Target, a PEGA domain-containing protein from Streptosporangiaceae: MPSLTIALEEGFSGEQVRILLDGEVVFDQADVRTRMQLGMARMLTVEVSPGTHRIQVQVTPQGEPVEMEIDPATAPVVRVSRDVGGLSISASDAPPRYL

Starting antibody Fv, numbered sequentially along each chain: VH: QVQLQESGPGLVKPSETLSLTCTVSGGSIRSSNANWGWIRQPPGKGLEWIGSIFQGIIPLYNPSLKSRVTISVDTSKNQFSLKMNSMTAADTAVYYCARVKPPVGPGKIRDPEQYFEYWGQGTLVTVSS VL: QSALTQPPSVSGAPGQRVAISCTGSSANIGAGVDVHWYQQLPRTAPKLLIYGGSKRPSGVPDRFSGSQSGTSASLVITGLQPEDEADYFCQSLDSDDLATVFGTGTKVTVL

Co-folded model of the target and the binder:
């Protein structure tokens, strides 16, 4: 089963963060804080079925969620950051595979 | 099964940059569950994790070394590499590359826990004037 | 940048039982992070011995067993044999800095 990596990177200052994978809550924790020594707040991994999945990230109780569709076969890393404008989400492309 | 082999110089001068390469055979470096790491062991001493690169894209580094370490992947050669700047005598060690696995099951979201499933044979790097 | 603490050495006669402790903290073992163990025979690379707290890879005899509770883990070797003379390292993750940490290492001597 392919693996998906979700990095909560910059701009977290103790918020409660919720992550949904295909509509199911898979992460819901308070006190998410970017740590200067690491340059990130959390790095999370999950095994998923092959194909496209939908990821949604929320800061509760307030804030616009962000979401994207992702296929771990082509883009196995999702990066999430927060600034004054809210959350941002992006995917990192995998390098070409050898067969 | 998967095999790993370190290559690079055995001698490095103080203040210079170490460059090591790990060649992976018997499997693809870009396998969907493949993570890759570097560990070192000073002669007669214990093991110290240097860093790992997850899925060939996102690295984690030992915080005490982070400012001078870079791990990268060259998929065309099925290799991953370690660069370590500003070497000192304290960096003399056997350097190992390893295949890294998470202790995960389907649907469980987790911190980036690691265990080192397969190791290279190691290469001694001596830092000497 | 914490290390897991192990006794520097333990010894036993052939056939005896030895136990190696691995003591961590609330940030690693105490946070529910799995402990892994490695055997390093003289002049060789480490080899995975126990993973996920208690699981043995194929080829590792069942006389090796691992367990963990609270902030500590233990590796037990029963029926000690001369080829078990090696260094043993535990390993976990520090959840505060996301760093993989190894134990200080234990030399097992077979008398």
């Amino acid at each position: 089963m392919p693996s998906l990596t979700i990095a909560l990177e910059e701009g977290f200052s103790g918020e409660q963060v919720r992550i949904l994978l295909d509509g199911e809550v898979v992460f819901d924790q308070a006190d998410v804080r970017t740590r200067m020594q690491l340059g990130m707040a959390r790095m999370l991994t999950v095994e998923v079925s092959p194909g496209t999945h939908r990821i949604q990230v929320q800061v509760t109780p307030q804030g616009e969620p962000v979401e994207m569709e992702i296929d771990p076969a082509t883009a196995p890393v999702v990066r999430v950051s927060r600034d004054v404008g809210g959350l941002s989400i992006s995917a990192s492309d995998a390098p070409p595979r050898y067969l | 099964q998967v095999q790993l082999q370190e290559s690079g110089p055995g001698l490095v001068k103080p203040s210079e940059t170490l460059s090591l390469t790990c060649t992976v055979s018997g499997g693809s470096i870009r396998s969907s569950n493949a993570n890759w790491g570097w560990i070192r062991q000073p002669p007669g001493k214990g093991l110290e994790w240097i860093g790992s690169i997850f899925q060939g894209i996102i690295p984690l580094y030992n915080p005490s070394l982070k400012s001078r370490v870079t791990i990268s992947v060259d998929t065309s050669k099925n290799q991953f590499s370690l660069k370590m700047n500003s070497m000192t005598a304290a960096d003399t060690a056997v350097y190992y590359c390893a295949r890294v696995k998470p202790p995960v099951g389907p649907g469980k979201i987790r911190d980036p826990e690691q265990y080192f499933e397969y190791w290279g044979q190691g290469t001694l790097v001596t830092v000497s004037s | 940048q914490s290390a897991l603490t192990q006794p520097p050495s333990v010894s036993g006669a052939p056939g005896q039982r030895v136990a190696i402790s691995c003591t961590g903290s609330s940030a690693n073992i105490g946070a529910g992070v799995d402990v892994h163990w490695y055997q390093q025979l003289p002049r060789t690379a480490p080899k995975l011995l126990i993973y996920g707290g208690s699981k043995r890879p194929s080829g590792v005899p069942d006389r090796f067993s691992g367990s963990q509770s609270g902030t500590s883990a233990s590796l037990v070797i029963t029926g000690l044999q001369p080829e078990d003379e090696a260094d043993y390292f535990c390993q976990s993750l520090d959840s505060d800095d996301l760093a993989t940490v190894f134990g200080t290492g234990t030399k097992v001597t077979v008398l």

All structures and outcomes here are computed rather than measured, with binding changes reflecting how a prediction model judges each variant's interface.

## Trial 1

Q: What does light D97F + L98D do to the starting design?

A: Predicted affinity falls. Light D98 keeps the leucine's contact with target L38 and adds a salt bridge to target R35, while light 97 stays peripheral. However, light D96 loses its backbone hydrogen bond to target R35, and heavy I109 leaves target V46. These losses may outweigh the new charge pair.

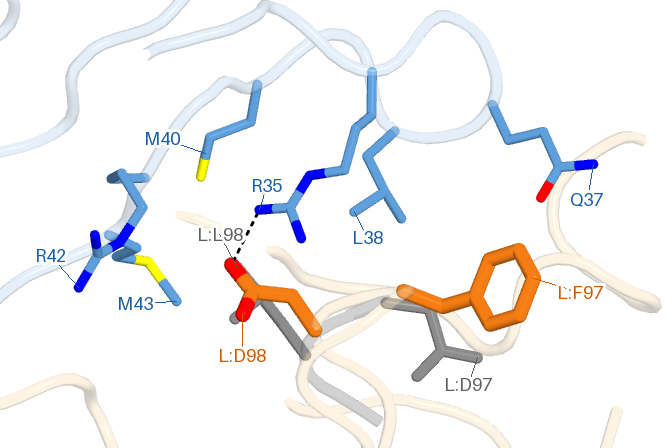
Light D97F + L98D near target R35, Q37 and L38, with old side chains gray, new ones orange and target residues blue. Throughout, dashed lines are the polar contacts of just the one model drawn; only those that persist from model to model count as bonds in the text.

## Trial 2

Q: How does heavy Q55F + R110S fare?

A: It underperforms badly in silico, and the model cannot place the antibody reliably. Heavy Q55 normally hydrogen-bonds to target S3 and T5, which a phenylalanine side chain cannot do. Heavy R110 bonds to target T45 through its backbone, so Q55F is the likelier culprit, though neither mutation is isolated.

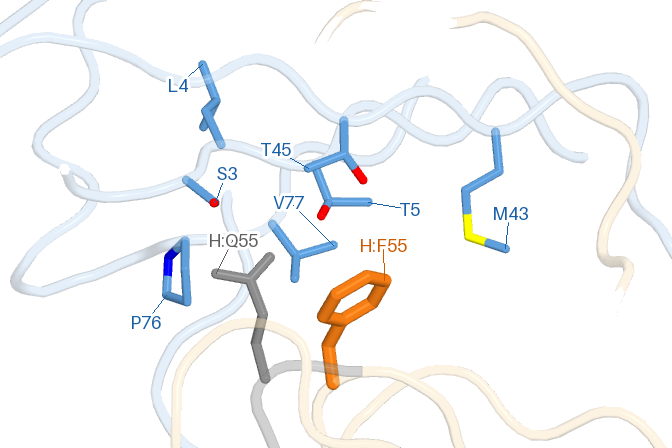
Heavy Q55F beside target S3, T5 and P76.

## Trial 3

Q: What follows from heavy R30S + P112N?

A: Predicted affinity rises, and this becomes the parent sequence. Heavy N112 still rests against target M43 and adds a backbone hydrogen bond to it, plausibly because asparagine has the amide hydrogen that proline lacks. Heavy R30S gives up only glancing contacts. Heavy N33 and Q55 also gain hydrogen bonds to target S3; the credit belongs to the pair of mutations.

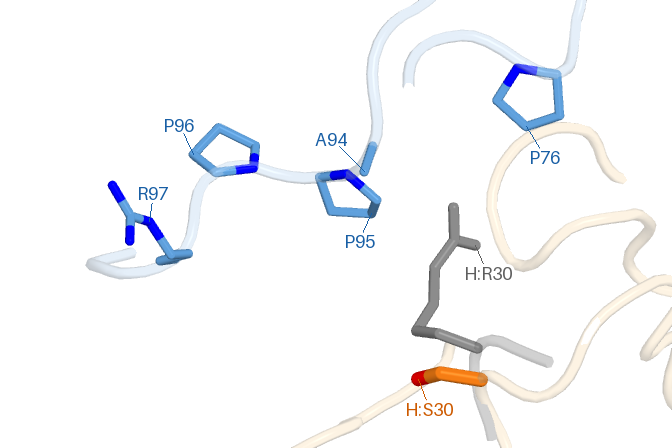
Heavy R30S near target A94, P95 and R97.

## Trial 4

Q: What is the effect of heavy I57V in CDR-H2?

A: It is predicted to impair binding. The isoleucine lies against target P76, V77 and the stretch from S92 to P95. Valine, one carbon smaller, only grazes this area, suggesting that reach matters.

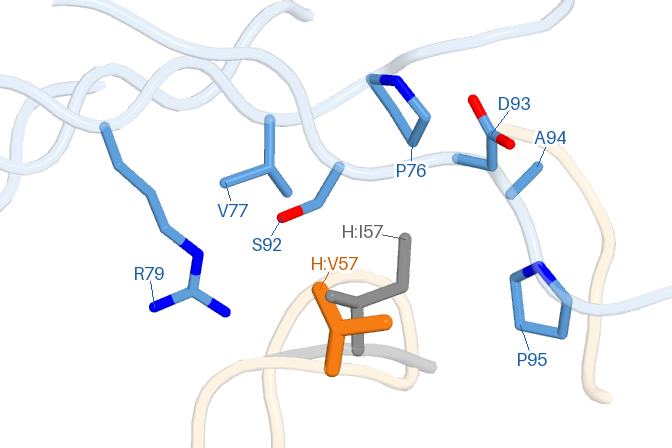
Heavy I57V among target P76, V77 and S92 to P95.

## Trial 5

Q: How does heavy I57R + N112H compare with the parent sequence?

A: Predicted affinity falls sharply, with no dependable bound arrangement. Arginine brings charge to the largely nonpolar patch around target V77, and histidine puts a ring beside target M43. Either could be responsible.

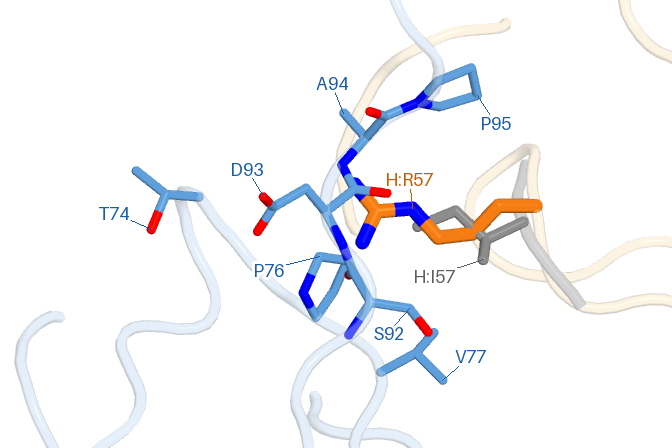
Heavy I57R, overlaid on the earlier design's pose, near target P76, V77 and P95.

## Trial 6

Q: What happens with heavy G105E + light D97L?

A: The pair outperforms in silico and is carried forward. Heavy E105 has no lasting target contact, and light L97 brushes target L38 just as the aspartate does. The benefit may be indirect: heavy I58 gains contact with target R79, heavy K66 with target L38, and light L98 with target R35.

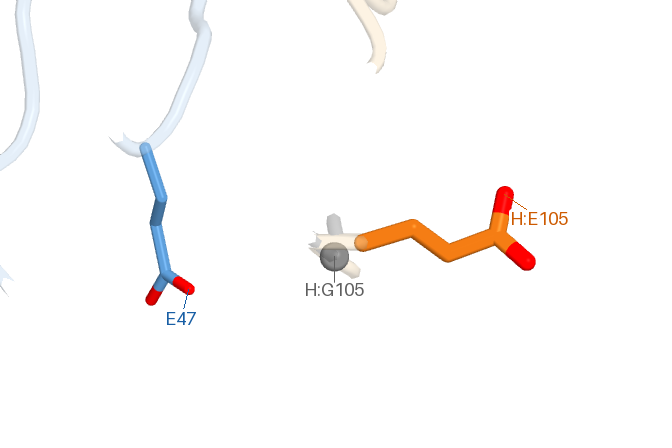
Heavy G105E near target E47.

## Trial 7

Q: What does heavy I58V + light D96Y do?

A: Predicted affinity falls. Heavy V58 still meets target M43 and V77 but no longer reaches target R79, while light Y96 preserves the backbone bond to target R35. Heavy P63 and K66 also part from target L38, so thinner packing is a plausible cause.

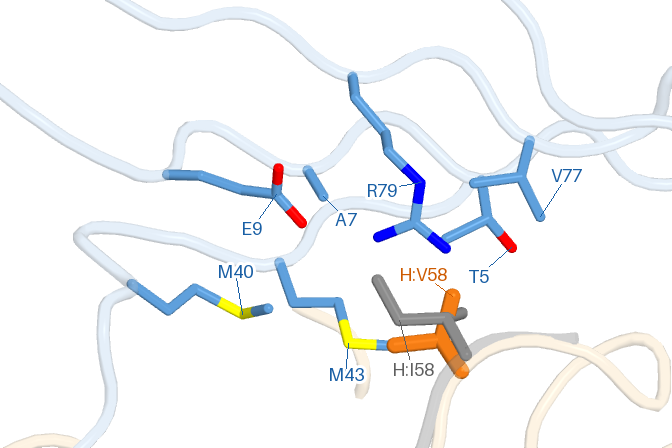
Heavy I58V beside target M43, V77 and R79.

## Trial 8

Q: How does heavy Y61W + light S95N fare?

A: It underperforms in silico. Either ring at heavy 61 only skims target L38, whereas light N95 loses the serine's backbone hydrogen bond to target R35. Packing on target L38 and R79 also recedes, apparently outweighing gains at target M43 and L44.

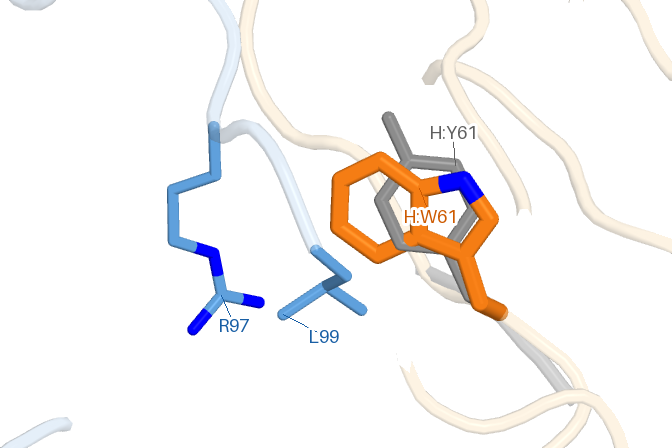
Heavy Y61W with target R97 and L99.

## Trial 9

Q: What comes of heavy P102I in CDR-H3?

A: It is predicted to improve binding and joins the parent sequence. Both residues sit against target T45, but now heavy V104 does too, and heavy N33 settles against target S3. A branched side chain on a freer backbone may let the loop fit more closely.

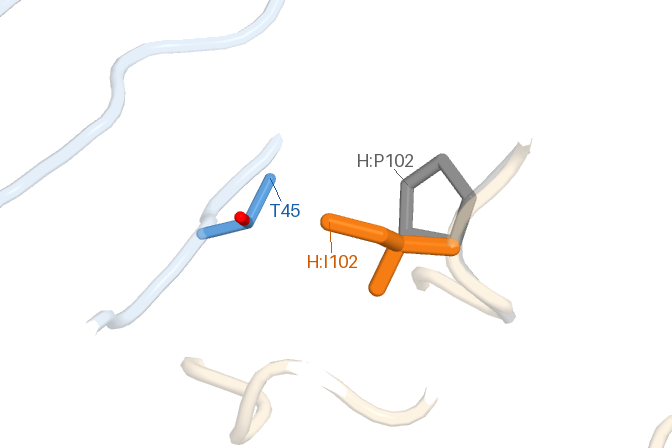
Heavy P102I beside target T45.

## Trial 10

Q: What is the effect of heavy D111S + light L98Y?

A: Predicted affinity falls steeply. Heavy S111 cannot make the aspartate's salt bridge to target R42. Light Y98 keeps contact with target L38 and trades target M40 for packing and a hydrogen bond with target R35. The missing bridge is a likely cause, although the tyrosine may contribute.

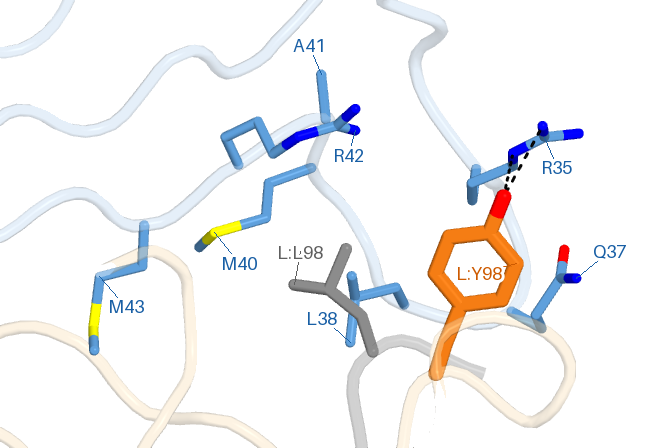
Light L98Y near target R35, L38 and M40.

## Trial 11

Q: What does heavy D111E do alone?

A: Predicted affinity holds about level, and the parent sequence stays. Glutamate preserves the salt bridge to target R42, suggesting that charge matters more here than side-chain length.

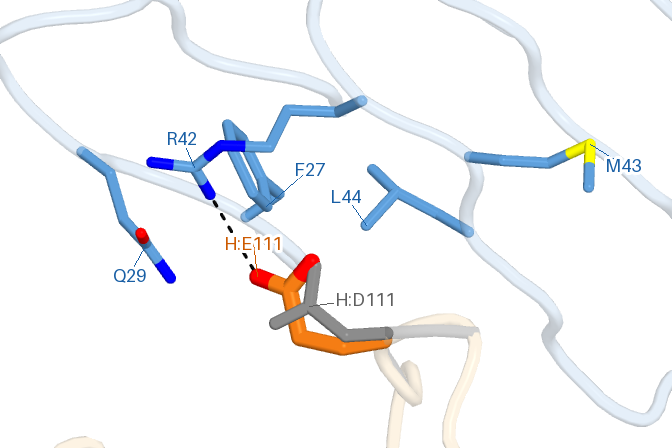
Heavy D111E beside target R42, M43 and L44.

## Trial 12

Q: What happens with heavy G107R + K108D?

A: It is predicted to impair binding severely, leaving the antibody's placement uncertain. In the parent sequence, heavy G107 pairs backbone to backbone with target E47, while heavy K108 hardly meets the target. Glycine may permit a loop shape that arginine resists, though the neighboring charge reversal could also matter.

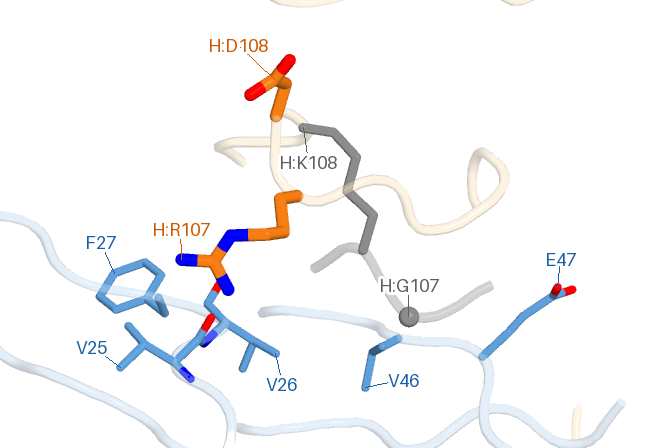
Heavy G107R + K108D, overlaid on the earlier design's pose, near target V26, V46 and E47.

## Trial 13

Q: How does heavy Y61E + G107E fare?

A: It underperforms by a wide margin in silico and yields no trustworthy complex. Heavy Y61 makes little contact, so suspicion again falls on replacing the glycine, here with an acid that target E47 might also repel. Neither mutation is tested alone.

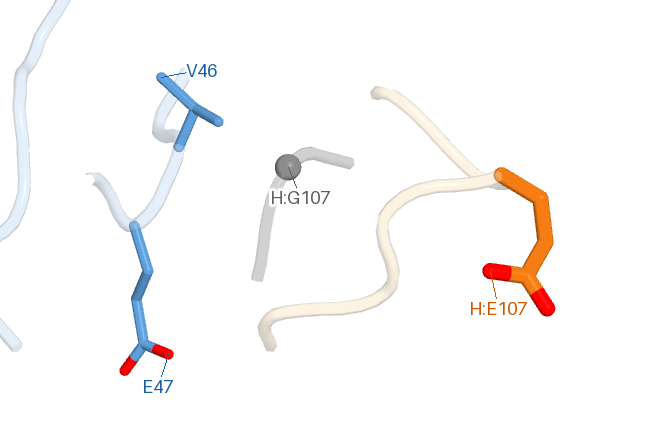
Heavy G107E, overlaid on the earlier design's pose, near target V46 and E47.

## Trial 14

Q: What follows from heavy D111A + light L98V?

A: Predicted affinity falls a long way. Heavy A111 loses the salt bridge to target R42, and light V98 touches target R35 and L38 but leaves target M40. The parallel with trial 10 points to the acid, although both trials also replace light L98.

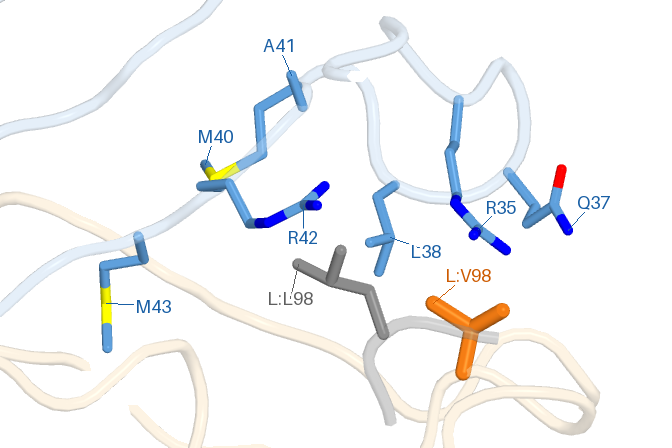
Light L98V near target R35, L38 and M40.

## Trial 15

Q: What does heavy Y61N + D111E do?

A: Predicted binding is essentially unchanged, and neither mutation is kept. Heavy E111 maintains the bridge to target R42, and heavy N61 skims target L38 as the tyrosine does. The aromatic ring appears dispensable.

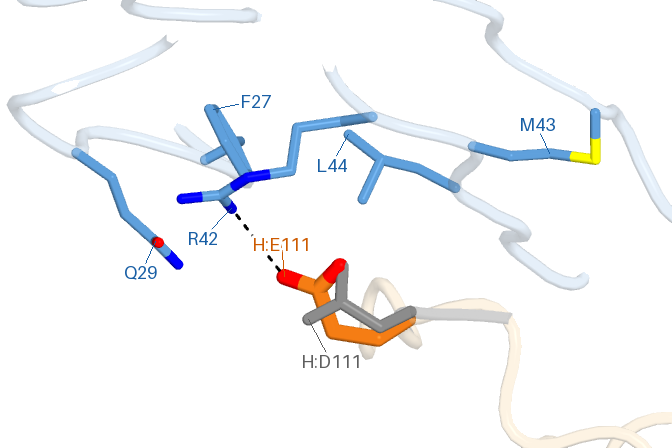
Heavy D111E near target F27, R42 and L44.

## Trial 16

Q: How does heavy I57T compare with the parent sequence?

A: It underperforms in silico. Of the isoleucine's packing against target P76, V77, S92, D93 and P95, threonine retains only the last. It is shaped like valine and more polar, so it probably covers this patch poorly.

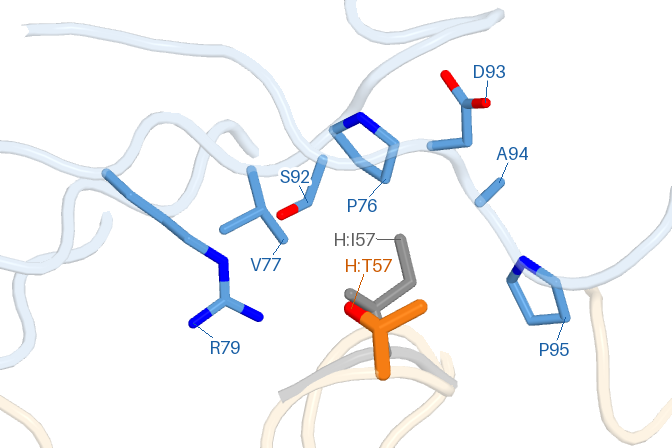
Heavy I57T among target P76, V77 and P95.

## Trial 17

Q: What comes of heavy I57Q + L60F?

A: The pair is predicted to impair binding greatly. Heavy Q57 keeps only target V77 and P95, while heavy F60 meets target M43 as the leucine does. A poorly fitting polar residue would agree with the other heavy 57 variants, but the bulkier ring may share the blame.

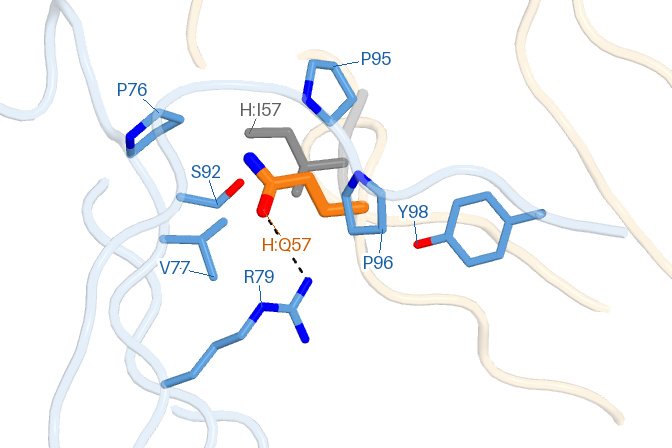
Heavy I57Q near target P76, V77 and P95.

## Trial 18

Q: What happens with heavy R110K + D111E?

A: Predicted affinity falls. The backbone bond to target T45 and the bridge to target R42 survive, but heavy G107 loses its bond to target E47, and packing on target M1 and M43 diminishes. Since heavy D111E alone is about neutral, the lysine is implicated, perhaps through a shift in the loop.

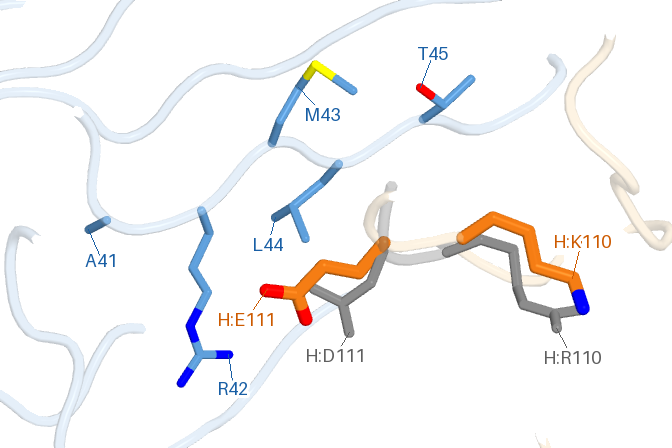
Heavy R110K + D111E beside target R42, L44 and T45.

## What the target wants

The best design carries heavy R30S + P102I + G105E + P112N + light D97L, and it far outperforms the starting design in silico.

Final sequence: VH: QVQLQESGPGLVKPSETLSLTCTVSGGSISSSNANWGWIRQPPGKGLEWIGSIFQGIIPLYNPSLKSRVTISVDTSKNQFSLKMNSMTAADTAVYYCARVKIPVEPGKIRDNEQYFEYWGQGTLVTVSS VL: QSALTQPPSVSGAPGQRVAISCTGSSANIGAGVDVHWYQQLPRTAPKLLIYGGSKRPSGVPDRFSGSQSGTSASLVITGLQPEDEADYFCQSLDSDLLATVFGTGTKVTVL

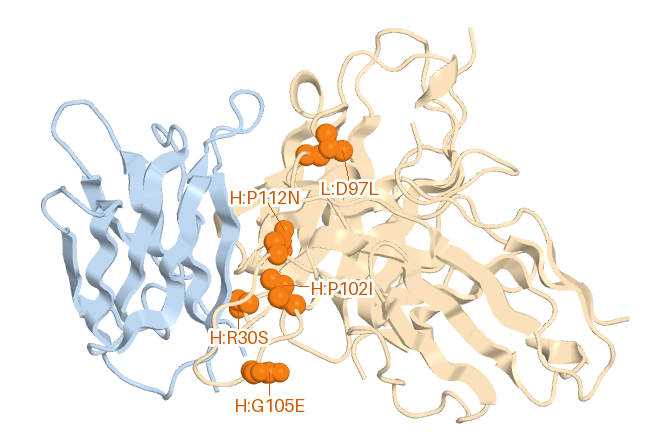
The final complex, with the target pale blue, the binder pale orange and side chains that differ from the start as orange spheres.

The predictions favor a CDR-H3 that pairs with the target's strand, through backbone bonds from heavy G107, R110 and N112 to target E47, T45 and M43, respectively. They also favor isoleucine at heavy 102 against target T45, and either acid at heavy 111 facing target R42.

In CDR-H2, they favor the nonpolar reach of heavy I57 over target P76, V77 and P95, and of heavy I58 across target M43, V77 and R79. Polar heavy Q55 supplies hydrogen bonds to target S3 and T5. Light S95 and D96 hold target R35 through their backbones, while light L98 covers target L38 and M40.

The clearest change to avoid is a smaller or more polar residue at heavy 57. Paired mutations also argue, less directly, against removing the charge at heavy 111, shortening heavy I58, or replacing heavy Q55, G107, R110 or light L98. A new salt bridge or hydrogen bond does not guarantee higher predicted affinity when existing contacts are lost along with it.